# A nanobody against a DUF1579 domain protein

The starting design is a nanobody that lays CDR3 across the strands of a DUF1579 domain-containing protein from Pseudomonadota, with CDR1 and CDR2 against nearby loops and strand ends. All structures are models, and every statement about binding is a computed prediction, not a measurement.

Target: MNVSMLKLAVSTSIAVSSHLAGATSVQTSPPIQEKHVLTVEDLNKLSFLIGRWSGNAPDGRTFYEEYSRPEPTLMRSQRYKDASFSEAVNGSTVALKDGKLISTWGEFTWVATSVEDGRVSFSPMNAPSSFSWRRVDTDTVEVTQNWTDEKGAAQSYALELKRVQ

Starting nanobody: EVQLQASGGGFVQPGGSLRLSCAASGALSSNYRMGWFRQAPGKEREFVSAIDSSIGGKHYYADSVKGRFTISRDNSKNTVYLQMNSLRAEDTATYYCAWIAVGLYRDFKRYWGQGTQVTVSS

Backbone model:
Amino acid sequence: MNVSMLKLAVSTSIAVSSHLAGATSVQTSPPIQEKHVLTVEDLNKLSFLIGRWSGNAPDGRTFYEEYSRPEPTLMRSQRYKDASFSEAVNGSTVALKDGKLISTWGEFTWVATSVEDGRVSFSPMNAPSSFSWRRVDTDTVEVTQNWTDEKGAAQSYALELKRVQ
Amino acid sequence: EVQLQASGGGFVQPGGSLRLSCAASGALSSNYRMGWFRQAPGKEREFVSAIDSSIGGKHYYADSVKGRFTISRDNSKNTVYLQMNSLRAEDTATYYCAWIAVGLYRDFKRYWGQGTQVTVSS
């Protein structure tokens, strides 16, 4: 099983012929050459993120983000200073580049390793942690961040984004 | 909150070596990235090298320095070192240390140290 952003549609087609009188030919499983090349359809699976959100960090800080799709190949997020959504402070993009979905925030980059309806995971290309989005319902997204700490132990942090208007 | 003390700059001939260090203090997170950026006069600040805090953490290098520069870290001192070998005139720049705190949802807080000058000239 290859690790890929695309779901591998692995089909094996083995043509097995019976050479004996009265024997029935066994059809092979269909082979599918799974594409690991992502398309705009894969970016469309992130559409559940479109809109305005708030979240609470464990340190009690509230943050505000807005996701939009300015181009067919680009999703943009902007983080805002407060709940008015009037002053953007920073942001990120998810872009389709060369058959991959690349998330970028400043100098940090990730590549999508799993893209399913309502569930998308990113591995670091140039970043200290991985992250994922999972749609819980129309108004709730779970974000999970994973990393390895200084002692080599796996660590995980999760929070919820709540839709606002 | 985070203070960064960079040192080790100086004048060196082409082909020479220098070792930069950067010590972090203050309200330090336990999961972070430390690294080096450089800026030559009239140019934008560019990435040089970085290391993630995890044991055995990833080391990152700009293509222009790969194979010549080596980054290392002492977690017990929150200190990063940049060993710069085979220095060239184009490595002349002000080198800036950076600390990037990780742990909040993609909320990377970046802190900069004062620059240290590296000059490679015959």
């Amino acid at each position: 099983m290859n690790v890929s952003m695309l779901k591998l549609a692995v089909s094996t087609s083995i043509a097995v012929s019976s050479h004996l009188a009265g024997a029935t030919s066994v059809q092979t499983s269909p082979p599918i050459q799974e594409k690991h090349v992502l398309t705009v359809e894969d970016l469309n699976k992130l559409s559940f993120l479109i809109g305005r959100w708030s979240g609470n960090a464990p340190d009690g800080r509230t943050f505000y983000e807005e996701y939009s799709r300015p181009e067919p190949t680009l999703m943009r997020s902007q983080r805002y200073k407060d709940a008015s959504f009037s002053e953007a402070v920073n942001g990120s993009t998810v872009a389709l580049k060369d058959g991959k979905l690349i998330s970028t925030w400043g100098e940090f980059t990730w590549v999508a390793t799993s893209v399913e309806d309502g569930r998308v995971s990113f591995s670091p290309m140039n970043a200290p942690s991985s992250f994922s989005w999972r749609r819980v319902d129309t108004d709730t997204v779970e974000v999970t961040q994973n990393w390895t700490d200084e002692k080599g132990a796996a660590q995980s942090y999760a929070l919820e984004l709540k839709r606002v208007q | 909150e985070v203070q960064l003390q960079a040192s080790g700059g100086g004048f060196v001939q082409p082909g020479g070596s220098l070792r930069l260090s950067c010590a972090a203090s203050g309200a330090l997170s336990s999961n972070y990235r430390m690294g080096w950026f450089r800026q030559a006069p009239g140019k934008e600040r560019e990435f040089v090298s970085a290391i993630d805090s995890s044991i055995g953490g990833k080391h990152y290098y700009a293509d222009s320095v790969k194979g010549r520069f080596t980054i290392s870290r002492d977690n017990s001192k929150n200190t990063v070192y940049l060993q710069m070998n085979s220095l060239r005139a184009e490595d002349t720049a002000t080198y800036y240390c950076a600390w990037i705190a990780v742990g909040l949802y993609r909320d990377f807080k970046r802190y900069w140290g004062q620059g240290t000058q590296v000059t490679v000239s015959s």

Numbering is sequential along each chain, with no antibody scheme. Target residues are marked as such, and the rest are the nanobody's. In CDR3, Tyr105 and Arg106 lie among aromatic and polar target side chains, while Phe108 rests on the target's Phe108, Trp110 and Pro128. Each design is compared with the parent sequence, the best one so far.

## CDR1 and the CDR3 core

With isoleucine in place of Arg33 and tyrosine in place of Lys109, predicted binding is reduced. Arg33 lies against target Phe108 and hydrogen-bonds to target Asn126 and the Ala127 backbone, which isoleucine's side chain cannot do. Tyrosine removes a positive charge near target Arg61, but the design has no reliable pose, and neither mutation can be singled out.

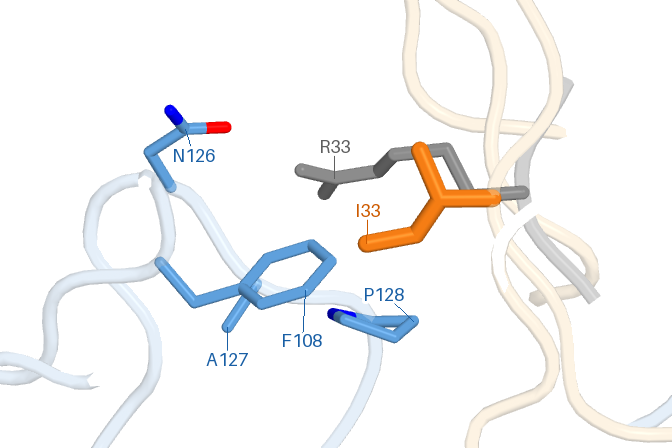
Isoleucine in place of Arg33, overlaid on the parent pose near target Asn126 and Ala127, with the old side chain gray, the new one orange and target residues blue. The close-ups each come from a single predicted structure, whose polar contacts are dashed; the text counts only contacts that most of the models share.

Aspartate in place of Ser30, together with glycine in place of Tyr105, leaves predicted binding essentially unchanged. Position 30 only grazes the target either way. Glycine gives up the ring's packing and its hydrogen bonds to target Glu65, Tyr67 and Trp133, while Asp107 gains contact with target Arg79. The contacts do not explain why so large a deletion is tolerated.

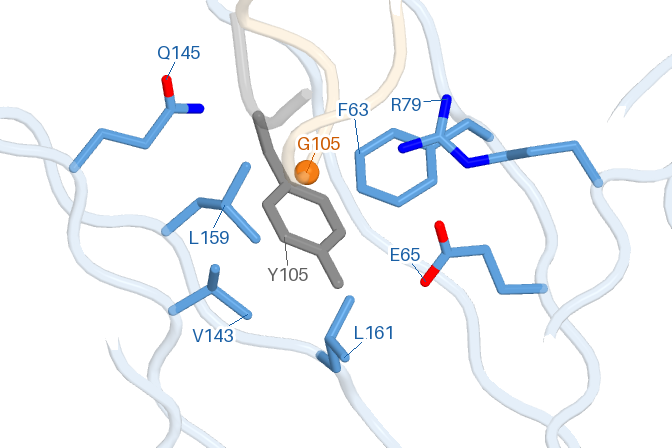
Glycine in place of Tyr105, near target Phe63, Glu65 and Arg79.

A design with lysine in place of both Tyr105 and Phe108 scores below the parent sequence. No dependable pose emerges. Both rings occupy largely hydrophobic surroundings, where burying a charge is probably costly.

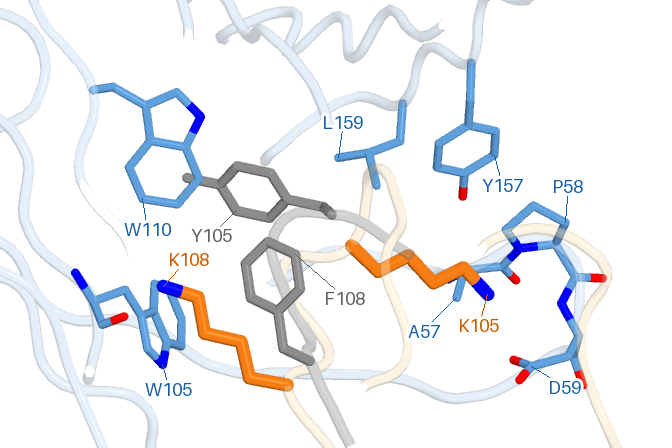
Lysines in place of Tyr105 and Phe108, overlaid on the parent pose near target Trp105, Trp110 and Tyr157.

Asparagine in place of Arg33, on its own, is predicted to destabilize the complex. Its placement is uncertain, but the short polar side chain may be unable to reproduce either arginine's hydrogen bonds or its packing on target Phe108 and Ala127.

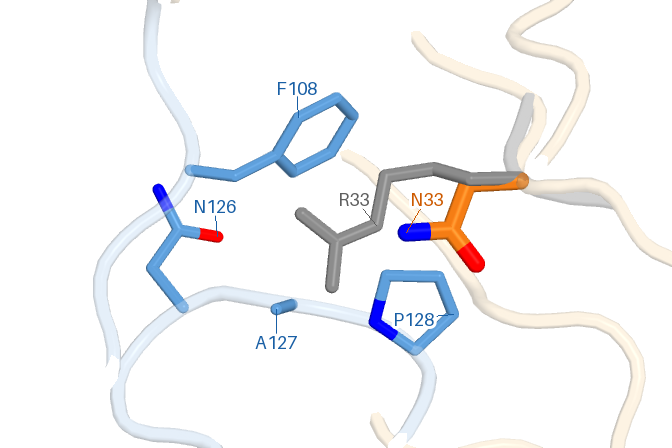
Asparagine in place of Arg33, overlaid on the parent pose near target Phe108, Asn126 and Ala127.

## The CDR1 and CDR2 edge

Predicted binding is about the same with histidine in place of Ser30. Both side chains just brush target Glu150, as expected of a peripheral position.

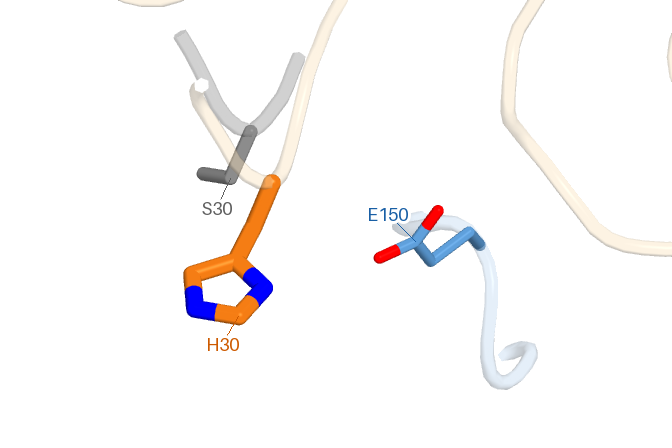
Histidine in place of Ser30, beside target Glu150.

Threonine in place of Ile55 scores roughly level with the parent sequence. It keeps the backbone pairing with target Asp149 and hydrogen-bonds to the target's Glu150 backbone, but loses the packing on target Glu150 and Lys151. Elsewhere, Gly103 gains a backbone hydrogen bond to target Gln145, and Arg106 leaves target Trp133. These exchanges may cancel out, and the starting design remains the parent sequence.

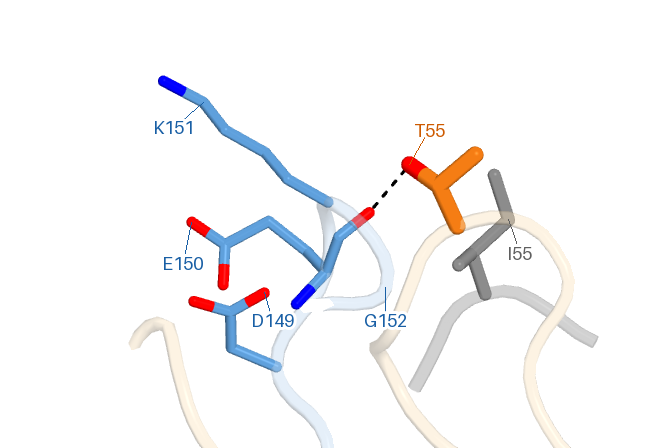
Threonine in place of Ile55, beside target Asp149, Glu150 and Lys151.

## Around the target's Asn126–Pro128 loop

Combining asparagine in place of Arg33 with histidine in place of Arg110 reduces predicted binding. The pose is unresolved. Histidine probably weakens the salt bridge to target Glu107, but the asparagine is already unfavorable alone.

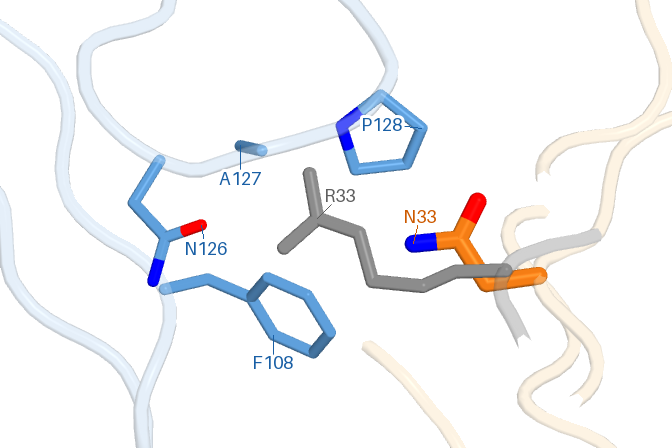
Asparagine in place of Arg33, near target Phe108, Asn126 and Pro128.

With leucine in place of Arg33, predicted binding is improved, and this design becomes the parent sequence. Leucine trades arginine's hydrogen bonds for packing along target Asn126, Ala127 and Pro128. Framework Phe37 and Phe47 now meet target Glu107 and Asn126 respectively, and Ile100 reaches target Pro128, though Arg106 loses touch with target Ser103 and Trp133. A compact nonpolar side chain seems to let this face sit closer. Shape may matter too, since leucine's isomer isoleucine scores below arginine, albeit alongside another mutation.

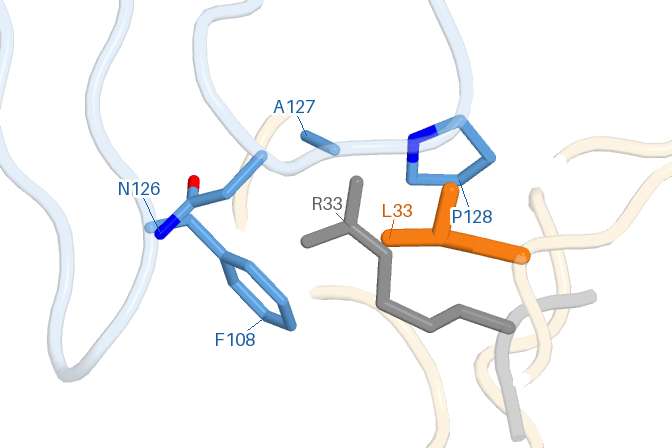
Leucine in place of Arg33, beside target Asn126, Ala127 and Pro128.

Aspartate in place of Ser54 plus arginine in place of Phe108 scores far below the new parent sequence. The model cannot place this design with confidence. Ser54 sits against target Thr148, so aspartate could bring its charge near the acidic target Asp149 and Glu150. Arginine, like lysine earlier, puts a charge into the ring cluster around target Trp110. Either could be responsible.

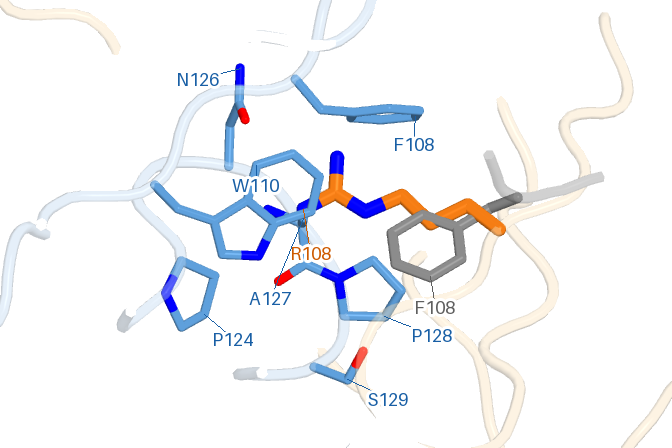
Arginine in place of Phe108, overlaid on the parent pose near target Phe108, Trp110 and Pro128.

## CDR3 along the target's strands

Leucine in place of Lys58 and proline in place of Gly103 are together predicted to destabilize the complex severely. Lys58 hardly reaches target Val3, whereas the Gly103 backbone hydrogen-bonds to target Gln145. Proline restricts the backbone and lacks an amide hydrogen, making it the likelier cause, though there is no firm pose to check.

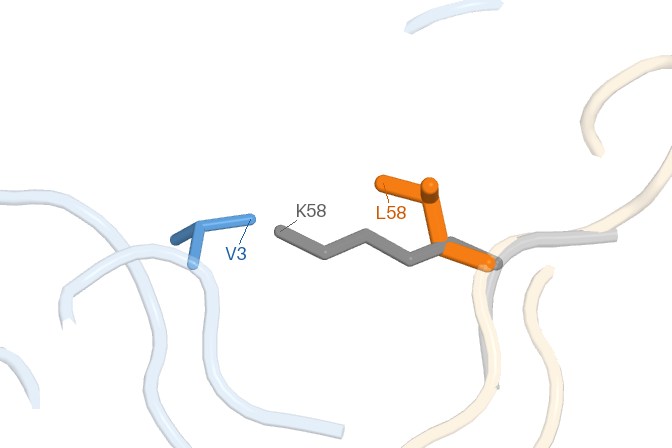
Leucine in place of Lys58, overlaid on the parent pose near target Val3.

Predicted binding is greatly reduced by lysine in place of Tyr105 with asparagine in place of Arg110. The design finds no settled pose. It gives up the tyrosine's hydrogen bonds to target Glu65 and Tyr67 and the arginine's salt bridge to target Glu107. Because glycine is tolerated at 105, any harm from lysine may come more from the added charge than the missing ring.

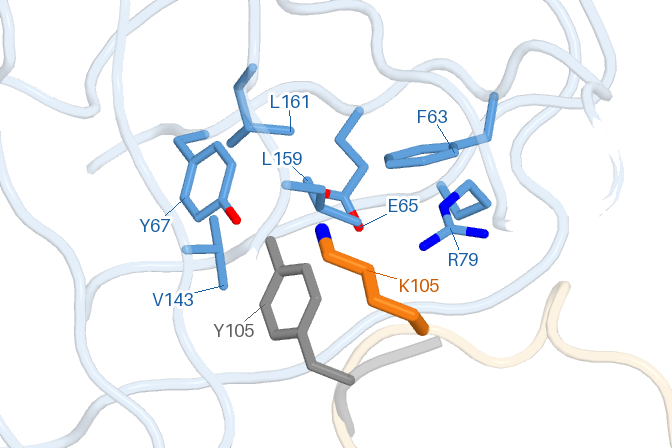
Lysine in place of Tyr105, near target Phe63, Glu65, Tyr67 and Arg79.

The design with lysine in place of Gly103 and phenylalanine in place of Arg110 also scores far below the parent sequence. Its pose is uncertain. A long side chain may not fit where glycine approaches target Gln145, and phenylalanine cannot pair with the charge of target Glu107.

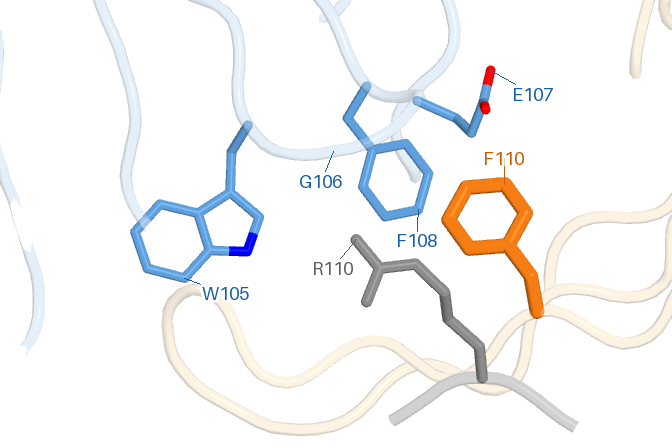
Phenylalanine in place of Arg110, near target Glu107 and Phe108.

## Contacts across the three CDRs

Leucine in place of Ile55, paired with valine in place of Ile100, greatly improves predicted binding, and both mutations are carried forward. Leu55 keeps the backbone bond to target Asp149 and the packing on target Glu150, Lys151 and Gly152. Val100 still touches target Phe108 and Pro128, and Asp107 loses a hydrogen bond to target Asn90. The contacts do not account for the gain, which may reflect a subtler fit at either position.

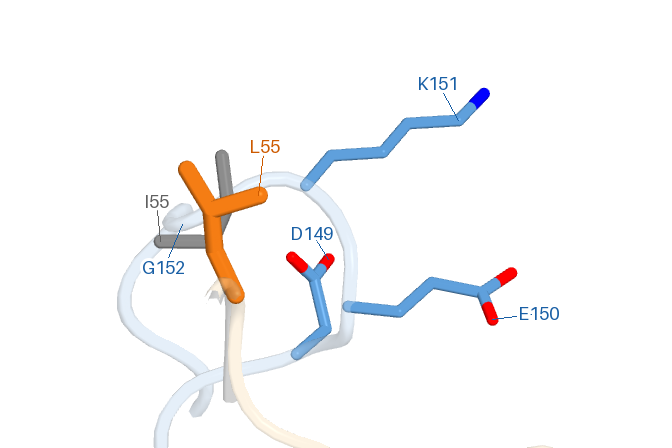
Leucine in place of Ile55, beside target Asp149 through Gly152.

With aspartate in place of Asn31 and leucine in place of Arg110, predicted binding is sharply reduced. No trustworthy pose results. In the parent sequence, Asn31 hydrogen-bonds to target Trp147, a role aspartate could also fill, while Arg110 makes the salt bridge to target Glu107, which leucine cannot.

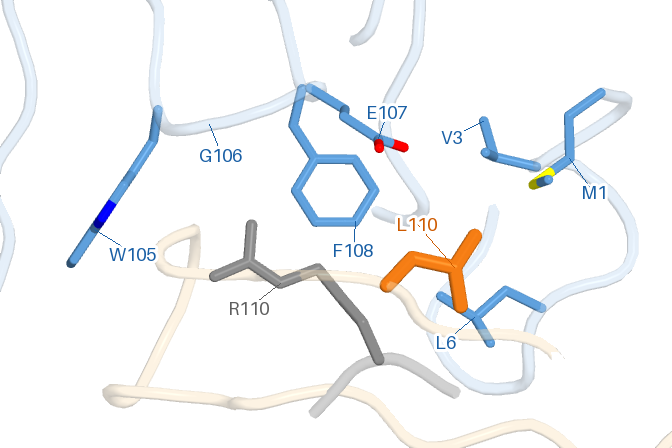
Leucine in place of Arg110, near target Trp105, Glu107 and Phe108.

Aspartate in place of Asn31, this time with tryptophan in place of Leu104, is predicted to stabilize the complex, giving a new parent sequence. Asp31 preserves the hydrogen bond and packing with target Trp147, which suggests that losing Arg110 is the previous design's main problem. Trp104 retains leucine's contacts with target Ala57, Pro58 and Phe63, leaves target Arg79, and extends to target Tyr157 and Leu159. Next door, Tyr105 exchanges some packing for hydrogen bonds to target Trp133 and Gln145. The larger ring plausibly covers this hydrophobic patch better, although its effect is not isolated.

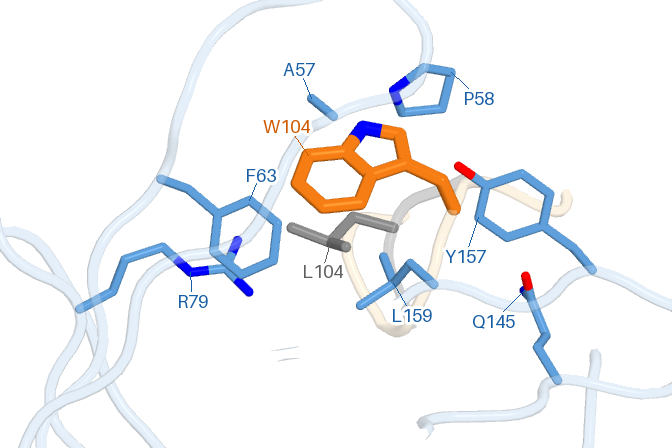
Tryptophan in place of Leu104, among target Ala57, Pro58, Phe63, Tyr157 and Leu159.

Threonine in place of Ser53 and isoleucine in place of Val102 together score far below the parent sequence. Ser53 only skims target Asp149 and Glu150, but Val102 lies against target Pro128 and Trp147. Each mutation adds just one carbon, so crowding is a plausible cause, unconfirmed without a reliable pose.

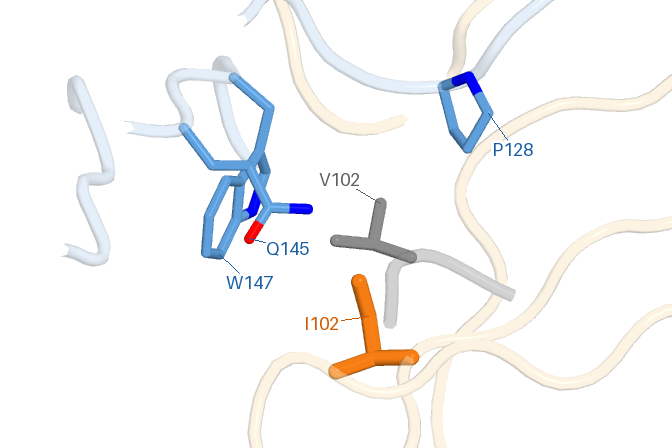
Isoleucine in place of Val102, overlaid on the parent pose near target Pro128, Gln145 and Trp147.

Restoring isoleucine in place of Leu55, with isoleucine also in place of Gly56, reduces predicted binding. Position 55 keeps the same target partners, and position 56 makes no lasting contact before or after. The cost may lie in leucine's finer fit or glycine's backbone freedom, but the contacts do not say.

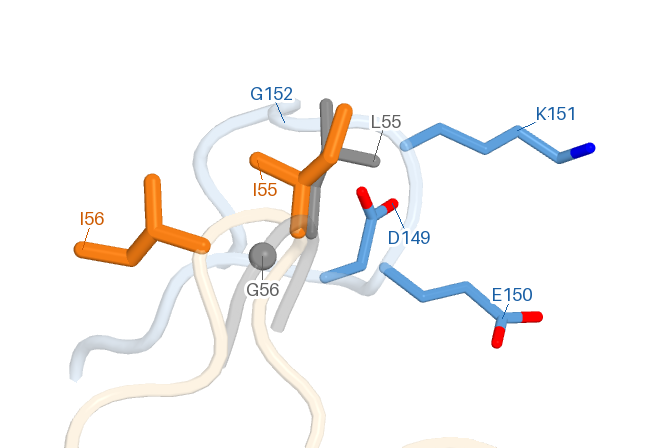
Isoleucines in place of Leu55 and Gly56, near target Asp149 through Gly152.

## What the target favors

The best design carries Asp31, Leu33, Leu55, Val100 and Trp104. It scores far above the starting design, and its interface is modelled with confidence.

Final nanobody: EVQLQASGGGFVQPGGSLRLSCAASGALSSDYLMGWFRQAPGKEREFVSAIDSSLGGKHYYADSVKGRFTISRDNSKNTVYLQMNSLRAEDTATYYCAWVAVGWYRDFKRYWGQGTQVTVSS

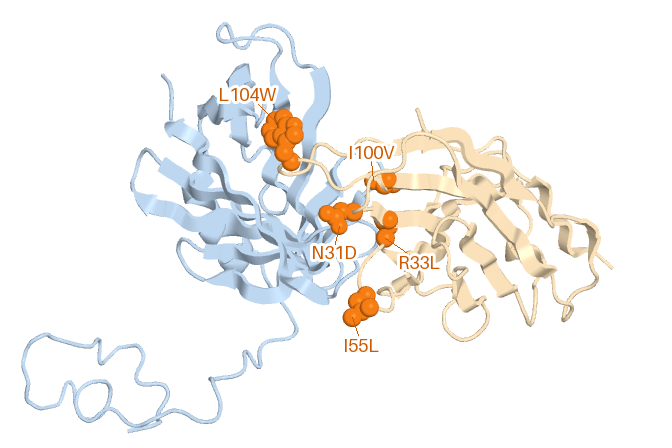
The final complex, with the target pale blue, the nanobody pale orange and side chains that differ from the start as orange spheres.

The predictions favor nonpolar side chains of the right shape around target Pro128: leucine at 33, valine at 100 and 102, and phenylalanine at 108. They also favor tryptophan at 104 on the patch around target Phe63 and Tyr157, and leucine at 55 against target Glu150 through Gly152.

Polar contacts complete the modelled interface. Asp31 meets target Trp147, the Gly103 backbone meets target Gln145, and Asp107 and Arg110 pair with target Arg79 and Glu107. Arg106 hydrogen-bonds to target Ser92 amid aromatic rings. Tyr105 is well connected but appears dispensable, and position 30 is permissive.

The predictions argue against asparagine at 33. On evidence from paired mutations only, they also disfavor positive charge at 105 or 108, replacing Gly103 or Arg110, and extra bulk around positions 53, 56 and 102.